# Fitting a helical minibinder to Mucin-6

A protein surface made of strands and loops poses an awkward chemical problem. Nonpolar side chains, which benefit from being covered, lie beside polar and charged groups, which give up their surrounding water at a cost. A binder has to accommodate both within the limits of its own fold. Here the surface belonged to human Mucin-6 (MUC6), and the binder was a helical miniprotein of 91 residues.

Target sequence: GHCSLEGGSFVTTFDARPYRFHGTCTYILLQSPQLPEDGALMAVYDKSGVSHSETSLVAVVYLSRQDKIVISQDEVVTNNGEAKWLPYKTRNITVFRQTSTHLQMATSFGLELVVQLRPIFQAYVTVGPQFRGQTRGLCGNFNGDTTDDFTTSMGIAEGTASLFVDSWRAGNCPAALERETDPCS

Starting binder sequence: GSEELFERAKELIDRAIEAARRGDFEEAKRLLDEAFKLIEEAARRGLDEELIEALRYAAKLVREGIEAGNPKLIRLAKYILMIVYWEVERR

This is the structural model for those sequences.
């Protein structure tokens, strides 16, 4: 399964459903029982220009009970608040520089993250087949059916990306509908 | 209670980050001093050690960023604080 976070807040789910949103919050990309130690993958978006409607990815975060790995657009990698030199390895996770412009987080539990640092900060999430039907968050539910990829944190399938994205916020952030000026959402 | 001290400390660090981003370092330092006091009081009251350490790291990074003139440290503190918000909410 492949999920991508590209450009000006474009997302393509594990079931290949594309959408765009505008937000300045931290969002849950992926939760699954397949991630050990209550693991979750999160994305941080911030304002990318003078317009409220211009937002972009600024960091990707992997969280578990043991690790809180942050990969930022400033090319800093931390775990539990401490900056790390690459390659960086834990029991189940290795973070390394794949190329001069890309970092990779490889895991023993079927999750892979590739982060493009330049020219634009982007992220590419790959999960193994064991995740099929067992994911939640902005990357969708990975069940082969795009009609319910916009399932909220309350389990409600929505028809619009805005309501779906707002339900996956982590923290006190304004609702995307209050900021939305794009008539296509 | 200790949870109120924790929430206030998070708010103070978030405000300090925003003040530092605006260049108001005097205000950022005042907010950080208050945040450190609340963090240590919350720690004495037995609040979750992992959350306390995360707040300490965030506050320290903002202080170091101000002192060194290094905006990367201030932005990093923002990301750490966002993790702390999520950790509290998922508990």

All structures, and the effect of every mutation, were inferred from computer predictions rather than measured. Each design was made by mutating the running best, initially the starting binder, for which the model found no reliable placement on the target.

## The surfaces of helices 3 and 4

The first design changed E to D at position 50 and Y to W at position 57, both in binder helix 3, along with L to I at position 76 in helix 4. The old residues had no dependable contacts. It ranked as poorly as the start and was set aside. Shortening an acid, enlarging a ring and moving a branch point had left the binder's placement unresolved.

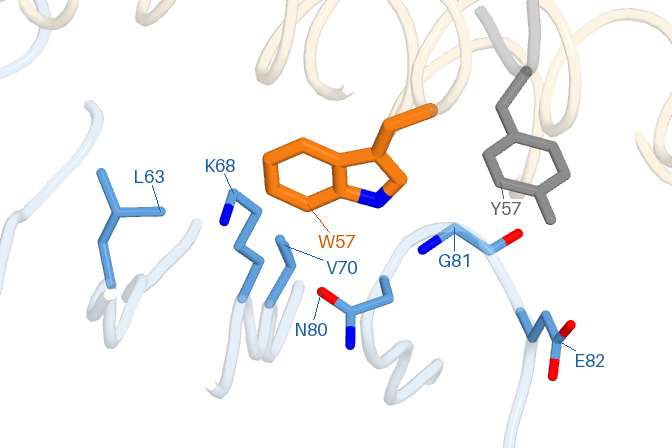
Y to W at binder position 57, with the old side chain in gray, the new one in orange and target residues including K68, N80 and E82 in blue. Each close-up shows one of several predicted models, with close polar atoms joined by dashes; the text counts only contacts that most of the models share.

The second design, also built on the unplaced starting binder, changed A to E at position 54 in helix 3. In helix 4 it changed L to V at position 76, I to L at position 80 and I to V at position 83. The ranking stayed just as poor, and the start remained the running best. There was still no trustworthy interface to interpret.

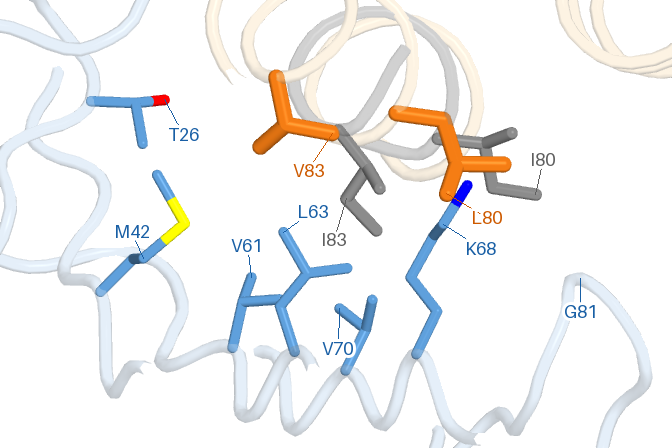
I to V at binder position 83 and I to L at position 80, with target residues including M42, V61, L63 and K68.

The third design again changed L to V at position 76, I to L at position 80 and I to V at position 83, now with Y to W at position 79, all helix 4 positions without defined partners. It ranked slightly better and became the running best. The broader ring of W79 may have offered more surface to bury, but the placement remained uncertain. Comparison with the second design could not isolate W79, because the two also differed at position 54.

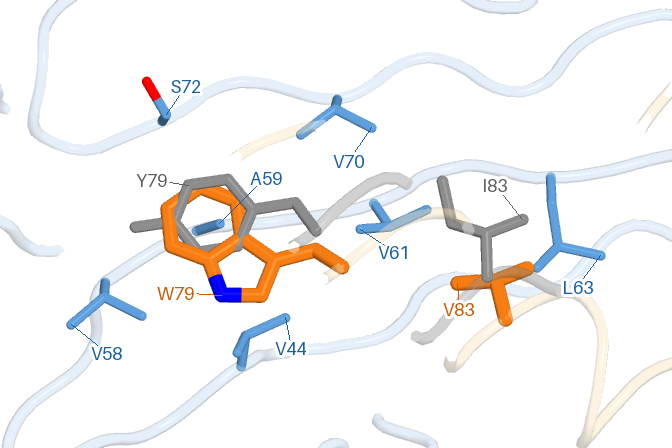
Y to W at binder position 79 and I to V at position 83, with target residues including V44, V58, A59 and V70.

The fourth design changed L to F at position 80, Y to W at position 85 and E to D at position 89. None of these helix 4 residues had assignable contacts. The combination ranked worse and was dropped, and without a credible complex the loss had no structural explanation.

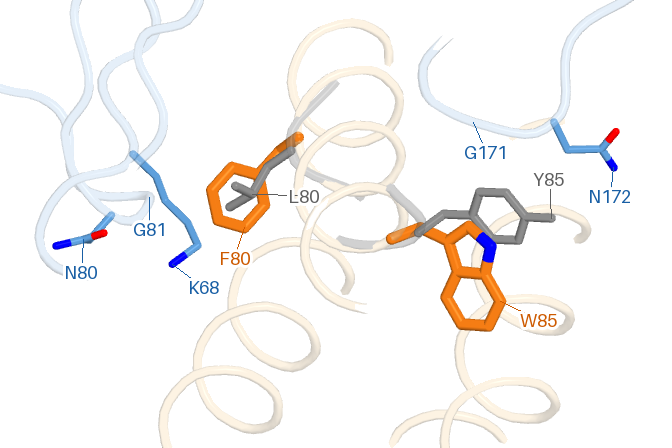
L to F at binder position 80 and Y to W at position 85, with target K68, N80, G81, G171 and N172.

In helix 3, where contacts were equally undefined, the fifth design changed Y to A at position 57 and L to Y at position 61. The pair was predicted to be damaging and was discarded. It effectively moved an aromatic ring one turn along the helix, but whether the removal or the addition hurt was unclear.

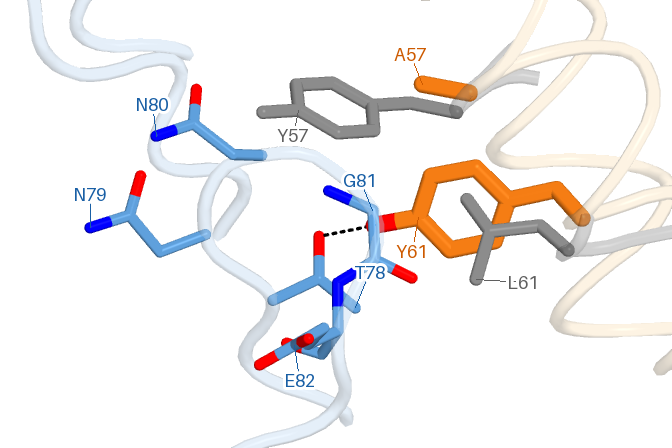
L to Y at binder position 61 and Y to A at position 57, with target residues T78 through E82.

The sixth design combined Y to W at position 57 in helix 3 with E to K at position 89 in helix 4, neither of which had known partners yet. Predicted affinity was lower, so the third design remained the running best. The placement was again too uncertain to blame either the larger ring or the reversed charge.

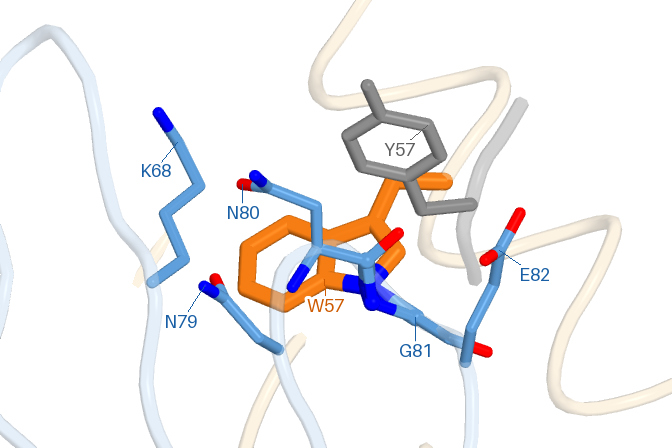
Y to W at binder position 57, with target K68 and N79 through E82.

## The C-terminal end of helix 4

The seventh design changed Y to W at position 85, W to F at position 86 and E to D at position 89, replacing residues that had no established contacts. It ranked far better, and all three mutations were carried forward.

The binder now had a defined position, with its F86 resting against target I28 and M42 in the strands and A170 in a loop. Such a nonpolar patch is a natural partner for an aromatic ring. Binder W85 and D89 made no consistent contact with the target, and both had appeared in the fourth design. That made F86 a tempting explanation, but the fourth design had also carried F80, and indirect effects of W85 or D89 on the helix could not be excluded.

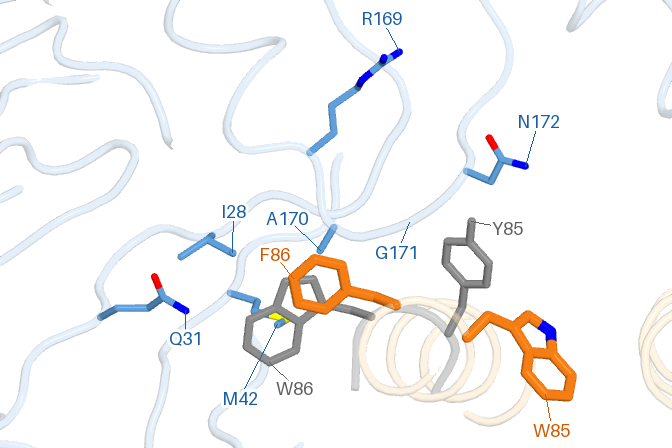
W to F at binder position 86 and Y to W at position 85, with target residues including I28, M42, A170 and G171.

The eighth design made a single mutation, E to L at position 87. Binder E87 had leaned on target L63 and formed a salt bridge with target K68. Predicted affinity was about the same, and the mutation was not kept. L87 still touched target L63, but the salt bridge was gone, as was the contact between binder V83 and target K68. A more hydrophobic neighbor for L63 may have offset those losses, or the charge pair may have been worth little.

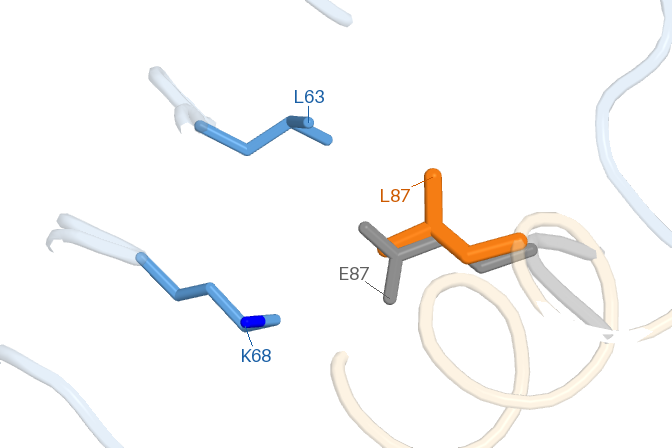
E to L at binder position 87, with target L63 and K68.

The ninth design changed V to I at position 83 and F to W at position 86, restoring the starting residue at each. Binder V83 had touched target M42, L63 and K68, while F86 had covered target I28, M42 and A170. The modelled interface improved greatly, making this the running best.

Binder I83 now lay against target T26, M42 and V61. W86 kept the partners of the smaller ring and also reached target G171. Both side chains had grown, so they plausibly filled the space against the strands and loop more completely, though this design could not divide the credit. It did show that F86 was not needed for a well-defined complex in this background.

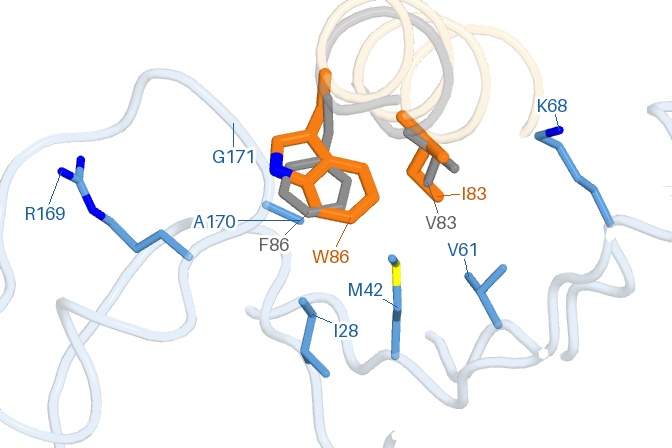
F to W at binder position 86 and V to I at position 83, with target residues including I28, M42, V61 and G171.

## The beginning and middle of helix 4

The tenth design changed R to K at position 75, where binder R75 had formed a salt bridge with D74 in a target loop. The swap was predicted to be tolerated, with no real gain, and R75 stayed. K75 made the same bridge, suggesting that either positive side chain could serve this acid.

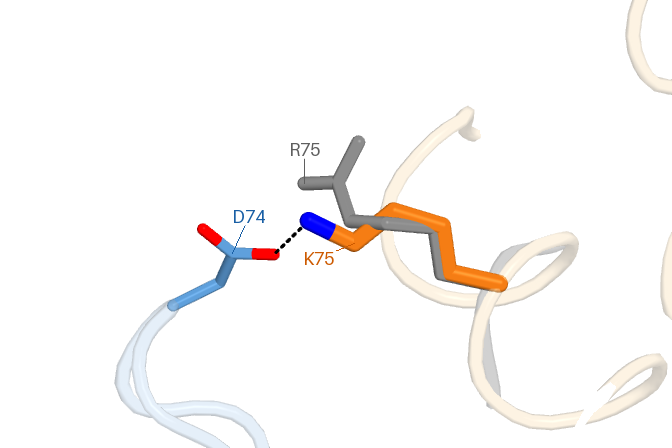
R to K at binder position 75, with target D74.

The eleventh design changed L to W at position 73 and I to V at position 83. Binder L73 had touched the target's loop residue A83, and binder I83 had rested on target T26, M42 and V61. The result was expected to be a far weaker binder and was rejected. The model could no longer place it reliably. A bulky W73 may have crowded the loop, perhaps compounded by the smaller residue at position 83, but no dependable contacts remained to confirm this.

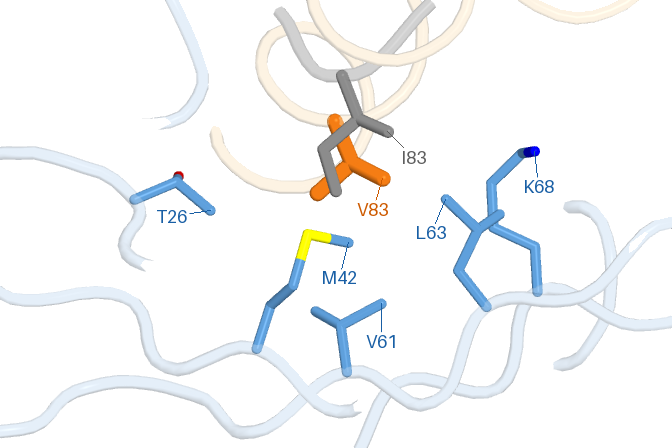
I to V at binder position 83, with target T26, M42, V61, L63 and K68.

The twelfth design paired K to R at position 72 with I to V at position 83. Binder K72 had lain along target D74 and V76, and I83 against target T26, M42 and V61. The modelled interface deteriorated, leaving the running best unchanged.

R72 kept the old contacts and added a hydrogen bond to the backbone of target D74. Binder V83, however, touched target L63 and K68 in place of the earlier partners, and binder W86 lost target G171. The new hydrogen bond apparently did not pay for the altered packing, although either mutation could have caused the decline.

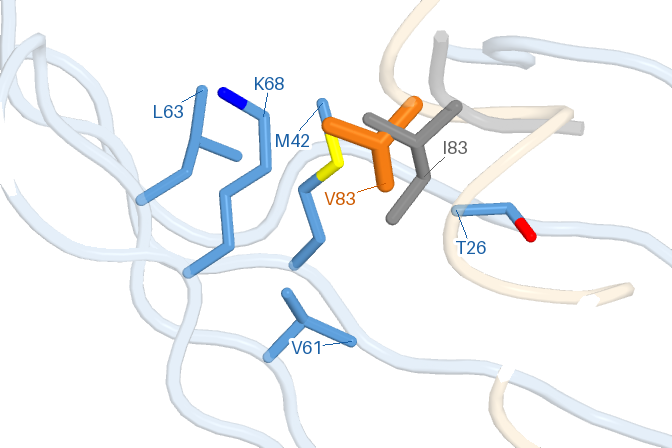
I to V at binder position 83, shown among target T26, M42, V61, L63 and K68.

## Beside the target's loops

The thirteenth design changed M to Q at position 82 and I to V at position 83. Binder M82 had only grazed target C173, while I83 had occupied the patch formed by target T26, M42 and V61. It ranked about level with the running best and was not adopted.

Q82 formed a hydrogen bond to the backbone of target N172, V83 touched target M42, L63 and K68, and binder W86 again lost target G171. The new polar contact may have compensated for looser packing. Alternatively, V83 may have cost little, in which case the two preceding losses owed more to W73 and R72. Position 83 was never mutated alone, so both readings remained open.

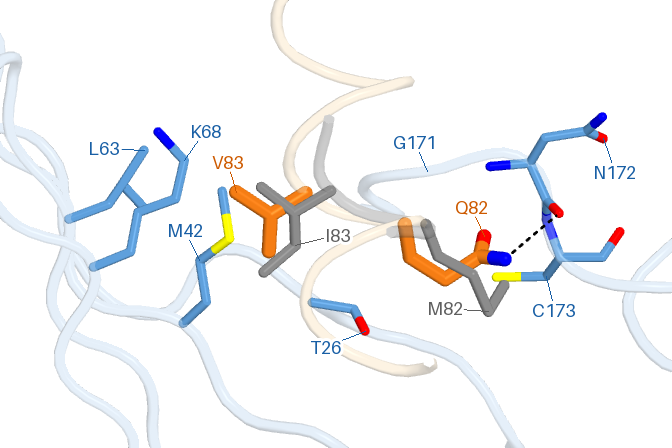
I to V at binder position 83 and M to Q at position 82, with target residues including M42, L63, N172 and C173.

The fourteenth design changed Y to E at position 57 in helix 3. Binder Y57 had pressed against target K68 and N80 and hydrogen-bonded to the latter. Predicted affinity hardly moved, and Y57 was retained. E57 formed a salt bridge with target K68. Elsewhere, binder M82 settled against target G171, N172 and C173, while binder I83 lost target T26. One set of interactions seemed to have replaced another of similar value.

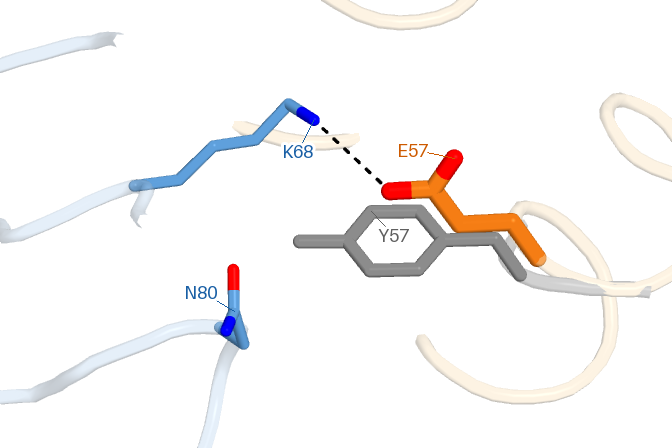
Y to E at binder position 57, with target K68 and N80.

## The interface as a whole

The overall best was the ninth design, which ranked far above the start and had a confidently predicted interface. Its net mutations were all in helix 4: L to V at position 76, Y to W at position 79, I to L at position 80, Y to W at position 85 and E to D at position 89.

Final binder sequence: GSEELFERAKELIDRAIEAARRGDFEEAKRLLDEAFKLIEEAARRGLDEELIEALRYAAKLVREGIEAGNPKLIRVAKWLLMIVWWEVDRR

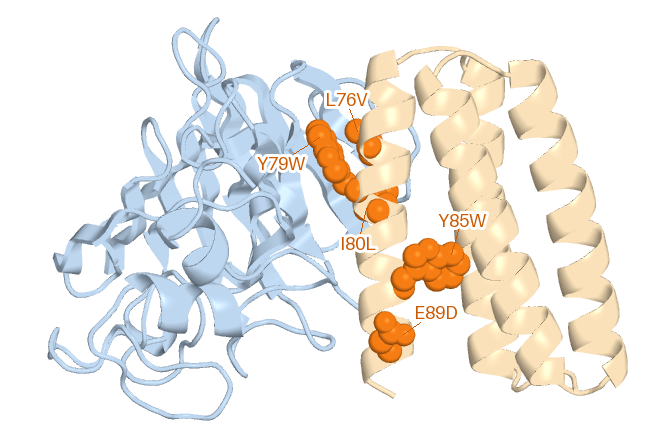
The final complex, with the target in pale blue, the binder in pale orange and side chains that differ from the start as orange spheres.

The predictions favored a hydrophobic stripe along helix 4, laid across the target's strands. Large aromatics suited two positions, with binder W79 over target V44, V58, A59, V70 and S72, and binder W86 over target I28, M42, A170 and G171. Aliphatic side chains completed the stripe: binder V76 on target V70 and T78, L80 on target K68 and V70, and I83 on target T26, M42 and V61. These positions were mutated in groups, so the evidence supported the stripe more firmly than any one member.

The polar border was more permissive. Either R or K at binder position 75 paired with target D74. Near target K68, binder position 57 accepted Y or E, and position 87 accepted E or L.

The predictions argued most strongly against bulky W73 combined with V83 in the binder, and also disfavored R72 with V83. The combinations containing F80, A57 with Y61, or W57 with K89 ranked worse too, though for unresolved reasons. On this target they favored keeping the hydrophobic stripe closely fitted, and no design that added a hydrogen bond or salt bridge at its edge ranked any better.